Scientist: The surface this minibinder covers on its target, a polyketide cyclase, takes in loops, strands and one face of a helix.

The target sequence is: MLPALTFSVSINRPAIEVYAFLADPENWPQWATGLASGIRQVNGIWYAQSPSGELPVDFSPRNDYGVLDHTVIPPGQAPVHVPMRVIANADSAEVLLTLFRQPGMADDIWQRDQNWVRKDLTQLQAVLTR

The 79-residue starting binder is: GRYEVIPMSENQALLYDPEENKLYLVLKGAPPEEKVEYKPDASPEEVKALIKALKEAKSLEEREIIMYNFMREHGRPFF

This is the structural model for those sequences.
Amino acid sequence: MLPALTFSVSINRPAIEVYAFLADPENWPQWATGLASGIRQVNGIWYAQSPSGELPVDFSPRNDYGVLDHTVIPPGQAPVHVPMRVIANADSAEVLLTLFRQPGMADDIWQRDQNWVRKDLTQLQAVLTR
Amino acid sequence: GRYEVIPMSENQALLYDPEENKLYLVLKGAPPEEKVEYKPDASPEEVKALIKALKEAKSLEEREIIMYNFMREHGRPFF
Repeated sequence: MLPALTFSVSINRPAIEVYAFLADPENWPQWATGLASGIRQVNGIWYAQSPSGELPVDFSPRNDYGVLDHTVIPPGQAPVHVPMRVIANADSAEVLLTLFRQPGMADDIWQRDQNWVRKDLTQLQAVLTR
Repeated sequence: GRYEVIPMSENQALLYDPEENKLYLVLKGAPPEEKVEYKPDASPEEVKALIKALKEAKSLEEREIIMYNFMREHGRPFF
């Protein structure tokens, strides 16, 4: 069993609008600086662009449950699953994201990942309420 | 030019400025002048060690693994 933490942010917009923004991978570079400085689709496959190259990302299909789970495929390594979801809160939304601490990850790297997720979720809130 | 070019994939390269010890990302499909500085949370010695390792790599796949591991160690999650 891997250590896990779930992070959340409240966004003062209807959940349907927040989901629509996040369900489009083209919008992700506006907020998800941990995943991609850019993104493109080639032959139906999404690729997150980074200094290390392009990483395939398998996004959840559109759905009615607010599910935004995605899987990143690092070079030469097992896929990394990232659970993510939008939940309605009256006329507002909660966005949740779960990180799993990978085996052998150093404490300082684990803390940096957590801080980066918090930063990116804050950026998402800023983008959607500007 | 003054930059050392390190191909990373069919679509990306790193440009290294040895005089300023700076790194830039160049993406195919974007104008060449749109290079973006990559500022790792790393010492100058760690950046120089990265460049040496990337140059000594025997394949683009090895370069991707080296760079991915460096980015993981120096603060970028791939979540």

Colleague: Every structure and outcome here is a computed expectation, and real binding may differ. The binder's second helix lies against target Pro51, Ser52 and Pro75, while its tail reaches target Leu99, Trp116 and Val117.

Scientist: Each swap goes into the working design, the best binder so far. Does leucine in place of Ile65 strengthen or weaken the complex?

Colleague: Neither, in the predictions. This second-helix position loosens its contact with target Pro75, while binder Leu14 picks up target Pro51. Isoleucine stays.

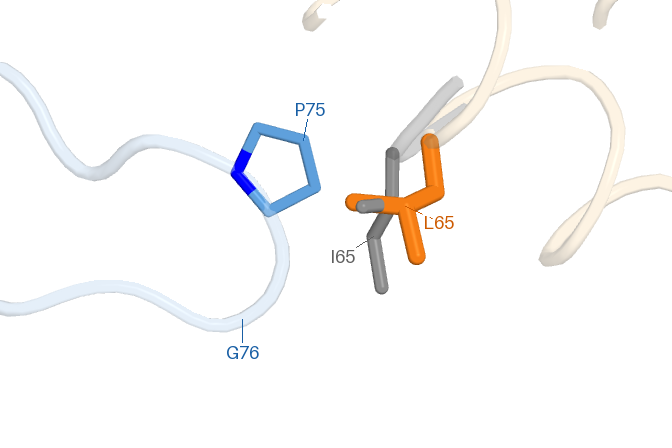
Leucine (orange) in place of Ile65 (gray), with target Pro75 and Gly76 (blue). Each close-up shows one of several predicted models, with close polar atoms joined by dashes; the text follows the consensus of the predictions, so the two can differ.

Scientist: With aspartate in place of Phe79, is binding tightened or loosened?

Colleague: Loosened, as modelled. The phenylalanine ending the tail rests against target Leu99 and Val117, and the variant cannot be placed reliably. A charge probably suits that greasy patch poorly.

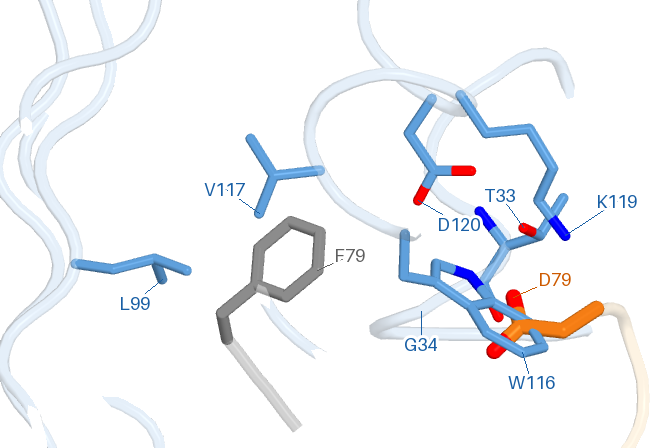
Aspartate in place of Phe79, overlaid on the earlier pose near target Leu99 and Val117.

Scientist: Is phenylalanine in place of Ile65 expected to enhance or reduce affinity?

Colleague: It is expected to reduce it. No dependable pose emerges, perhaps because the rigid ring fits badly where isoleucine meets target Pro75.

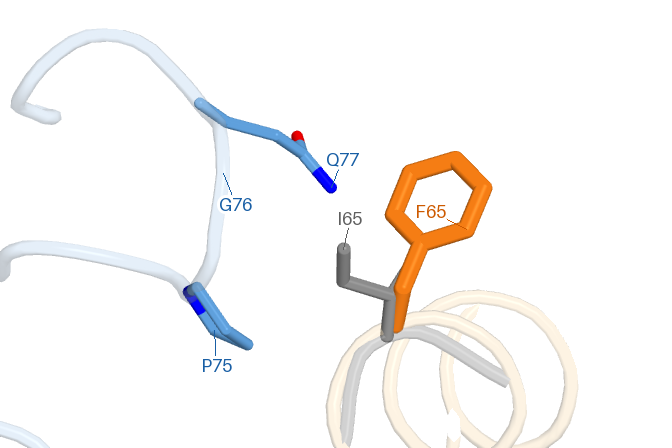
Phenylalanine in place of Ile65, overlaid on the earlier pose near target Pro75 and Gln77.

Scientist: Is tryptophan in place of Phe79 an improvement?

Colleague: No, it's predicted to be on par. The larger ring keeps target Leu99 and Val117 and adds Gly34, Val82, Leu97 and Asp120. There seems to be room, but filling it earns nothing, so phenylalanine stays.

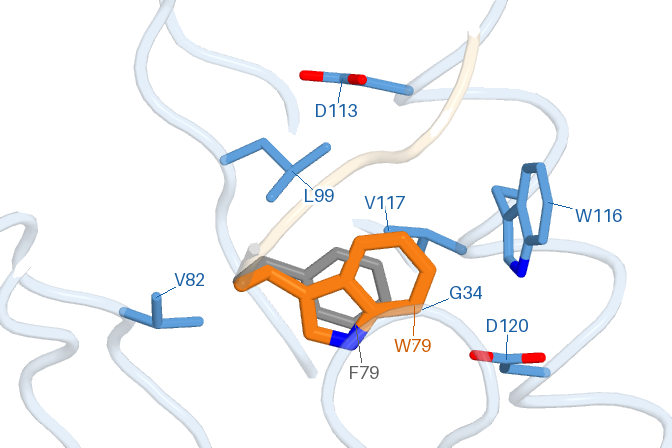
Tryptophan in place of Phe79, with target Val82, Leu99 and Val117.

Scientist: Does serine in place of Glu64 strengthen or weaken the complex?

Colleague: It strengthens the modelled complex and is kept. Both residues touch target Pro75 from the second helix, but serine also hydrogen-bonds to the backbone of target Ser52. A short polar side chain seems to suit that gap.

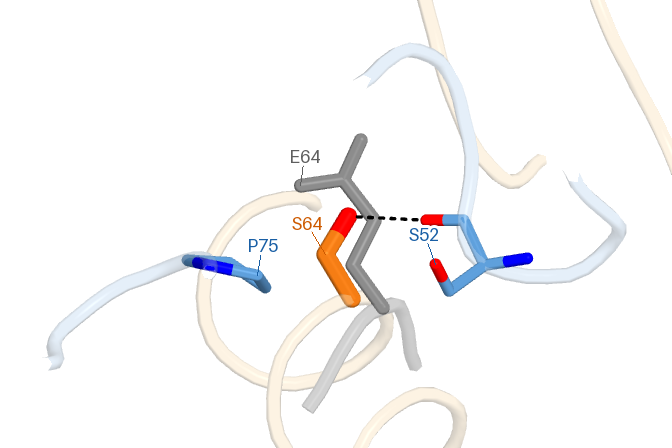
Serine in place of Glu64, with target Ser52 and Pro75.

Scientist: With lysine in place of Leu27 and proline in place of Phe78, is binding tighter or looser?

Colleague: Tighter, by prediction, and both carry forward. Neither residue at 27, in the third strand, makes lasting target contact. In the tail, proline touches target Ser50 as well as Leu55, which phenylalanine already meets. Binder Arg76 gains a salt bridge to target Asp120, and binder Phe79 reaches target Leu35 and Val72. Proline may stiffen the tail, but neither swap can take sole credit.

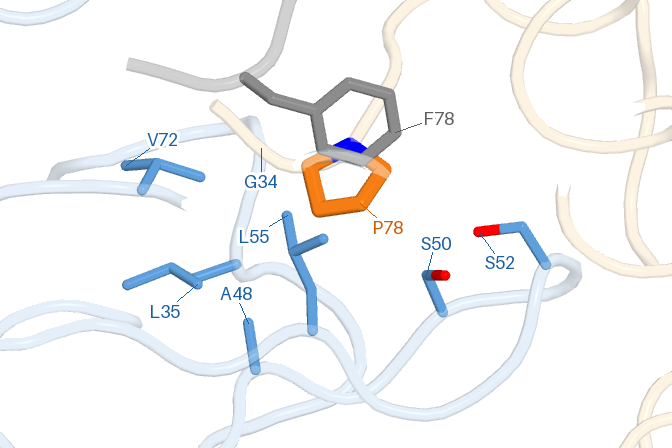
Proline in place of Phe78, with target Ser50 and Leu55.

Scientist: Should glutamate in place of Ala49 enhance or reduce affinity?

Colleague: Neither is expected. This first-helix position has no regular contact with the target either way, and alanine stays.

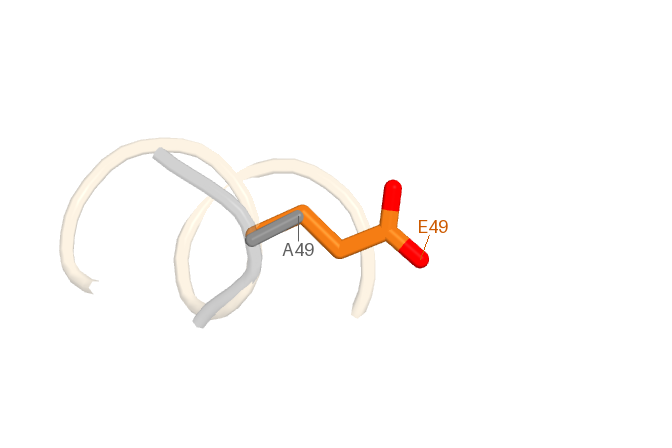
Glutamate in place of Ala49, with no target residue close enough to draw.

Scientist: Does tryptophan in place of Ser64 improve on the working design?

Colleague: No, it's a large predicted step backward, with no trustworthy pose. The bulky ring probably cannot fit where serine bonds to target Ser52 and touches Pro75.

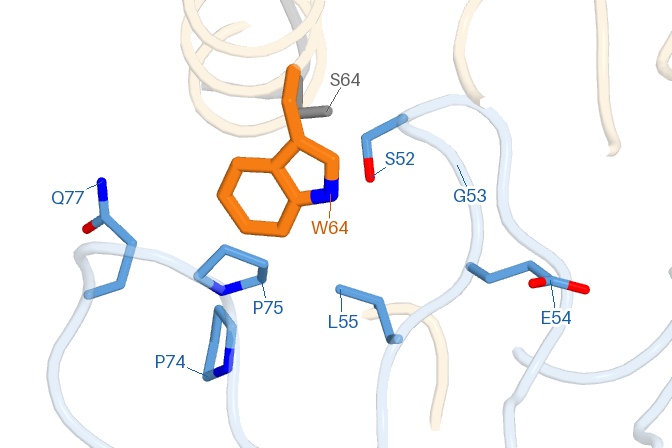
Tryptophan in place of Ser64, with target Ser52 and Pro75.

Scientist: Does proline in place of Glu73 strengthen or weaken the complex?

Colleague: It weakens the computed complex. Late in the second helix, a backbone hydrogen bond to target Arg112 gives way to glancing contact with that arginine and target Ile109. Proline may distort the helix, and it removes a negative charge near the arginine.

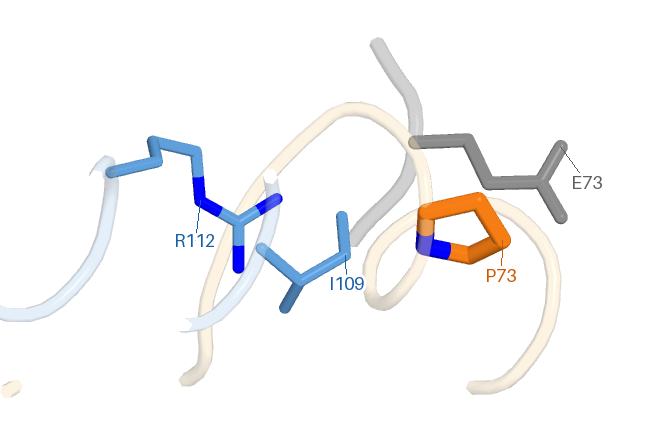
Proline in place of Glu73, with target Ile109 and Arg112.

Scientist: With threonine in place of Pro78, does binding tighten or loosen?

Colleague: It loosens, in the model. Threonine gives up target Ser50 and Leu55 and only grazes Val72. Binder Arg76 and Phe79 lose target Asp120 and His70 respectively, suggesting that the tail shifts.

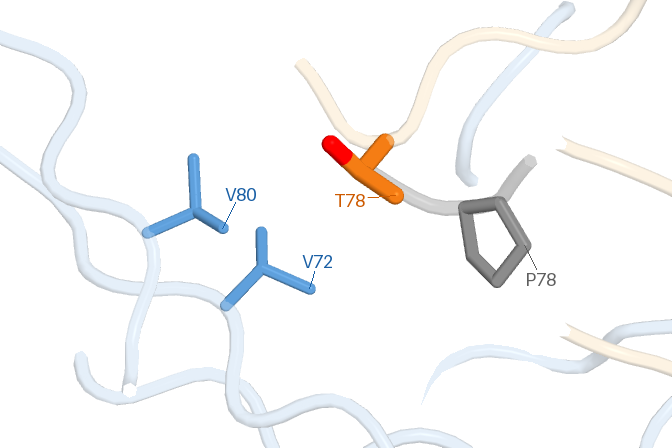
Threonine in place of Pro78, with the old binder overlaid on the new pose near target Val72 and Val80.

Scientist: Is lysine in place of Pro78 expected to enhance or reduce affinity?

Colleague: A sharp reduction is expected, and the variant finds no convincing pose. A flexible, charged chain is probably a poor substitute for a compact ring against target Ser50 and Leu55. Proline stays.

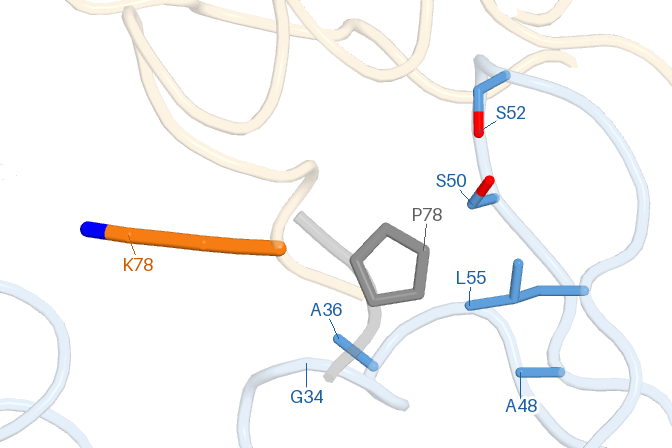
Lysine in place of Pro78, overlaid on the earlier pose near target Ser50 and Leu55.

Scientist: Is the variant with valine in place of Gln12 and glutamate in place of Leu25 an improvement?

Colleague: Yes, a large predicted improvement, and both are kept. In the second strand, glutamine only brushes target Gln49, Ser50 and Gly53, whereas valine sits against Gln49, Gly53 and Glu54. In the third, glutamate retains leucine's contact with target Pro51, adds Ser50 and hydrogen-bonds to Ser37. Binder Ser9 also bonds to target Glu54, though the tail loses some contacts, including its salt bridge. The strands seem to fit more closely, but the swaps' shares can't be separated.

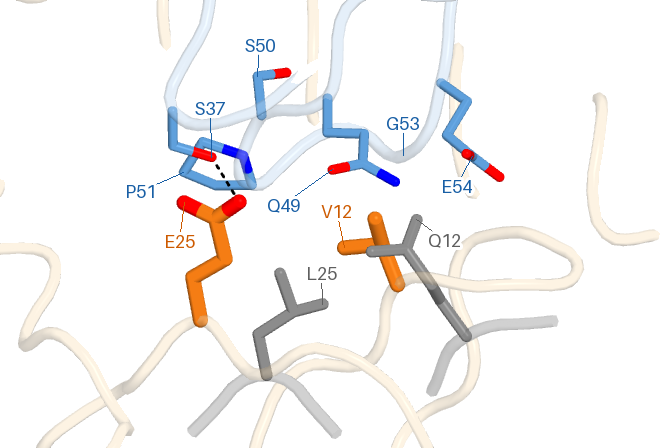
Valine in place of Gln12 and glutamate in place of Leu25, with target Ser37, Gln49, Pro51 and Glu54.

Scientist: Does lysine in place of His74 strengthen or weaken the complex?

Colleague: It strengthens it, as computed, and joins the working design. Either residue, ending the second helix, merely skims target Arg112. The benefit may be indirect, since binder Arg76 gains hydrogen bonds to the backbone of target Thr33 and Gly34.

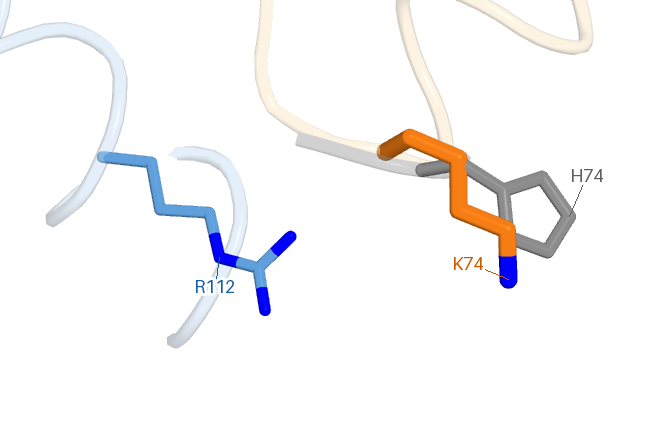
Lysine in place of His74, with target Arg112.

Scientist: In this working design, does leucine in place of Ile65 tighten or loosen binding?

Colleague: Seemingly neither, by prediction. Leucine touches target Gln77 as well as Pro75, binder Lys27 bonds to target Ser37, and binder Tyr68 meets target Leu55. Those additions bring no clear gain, so isoleucine stays.

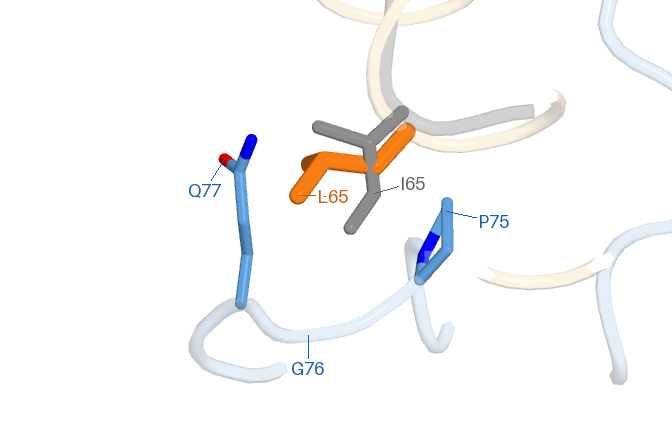
Leucine in place of Ile65, with target Pro75, Gly76 and Gln77.

Scientist: Should leucine in place of Met8, with histidine in place of Phe79, enhance or reduce affinity?

Colleague: They're expected to reduce it greatly, leaving the pose uncertain. The loop methionine normally touches target Ser52, and phenylalanine nestles among target Val82, Leu99, Asp113 and Val117. Histidine may be too polar there, though either swap could be responsible.

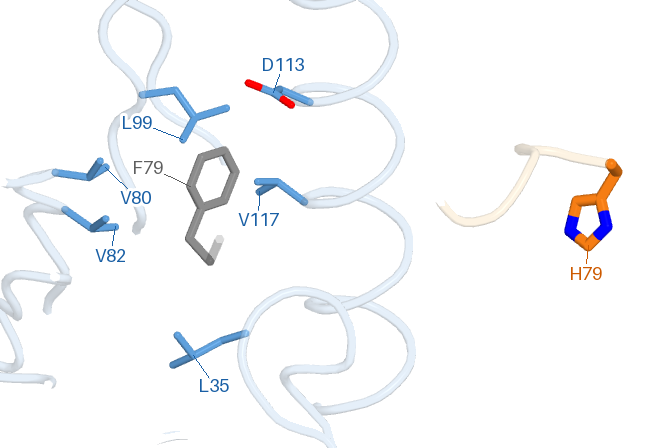
Histidine in place of Phe79, overlaid on the earlier pose near target Val82, Leu99 and Val117.

Scientist: Is asparagine in place of Glu73 an improvement?

Colleague: No, it's a predicted step backward. Glutamate now only grazes target Ile109 and Arg112, while asparagine makes a backbone hydrogen bond to that arginine, with contacts gained elsewhere too. The contacts don't explain the loss. The missing negative charge might, as with proline.

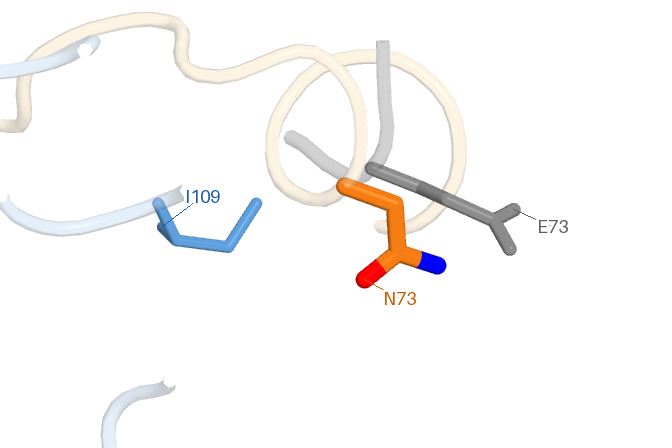
Asparagine in place of Glu73, with target Ile109.

Scientist: Do serine in place of Asn11 and phenylalanine in place of Tyr68 strengthen or weaken the complex?

Colleague: Neither, as modelled, so they aren't kept. The loop asparagine touches target Arg40 and makes a backbone hydrogen bond to Glu54, while serine bonds to both and to Gln49. On the second helix, phenylalanine keeps target Pro74, Pro75 and Gln77 and adds Leu55. Binder Val12 loses target Glu54, possibly offsetting the gains.

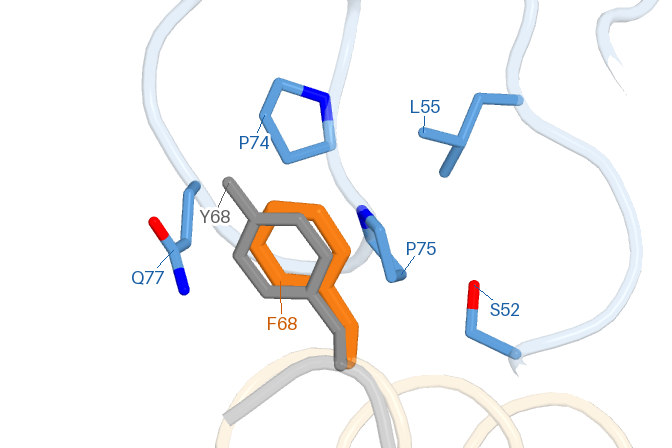
Phenylalanine in place of Tyr68, with target Leu55, Pro74, Pro75 and Gln77.

Scientist: Which design comes out best?

Colleague: The one carrying Val12, Glu25, Lys27, Ser64, Lys74 and Pro78. It is predicted to bind far better than the start, with a confidently modelled interface.

Its sequence is: GRYEVIPMSENVALLYDPEENKLYEVKKGAPPEEKVEYKPDASPEEVKALIKALKEAKSLEERSIIMYNFMREKGRPPF

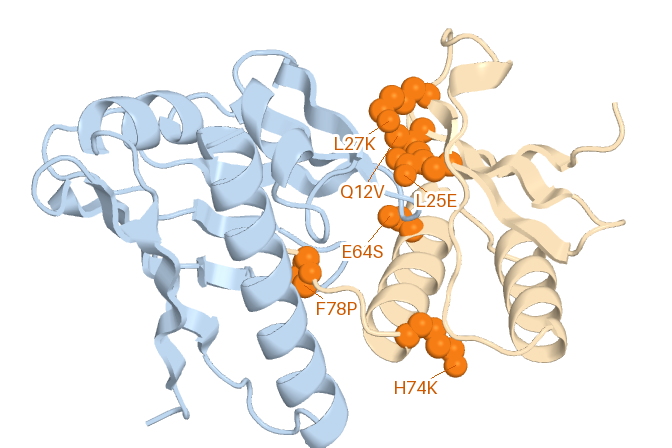
The final complex, with the target pale blue, the binder pale orange and changed side chains as orange spheres.

Scientist: What does this target want from a binder?

Colleague: The predictions favor a close fit around target Gln49 through Glu54, supplied by binder Val12 and Glu25 as a pair and a small hydrogen-bonding serine at 64. Near target Pro75, they favor an aliphatic side chain at binder position 65 and accept tyrosine or phenylalanine at 68.

Toward the binder's tail, they favor glutamate at 73, lysine at 74 and proline at 78, with Arg76 reaching the target backbone and a hydrophobic aromatic at 79 against target Leu99 and Val117. They argue against bulky rings at binder positions 64 and 65, proline or asparagine at 73, threonine or lysine at 78, and an acidic side chain at 79.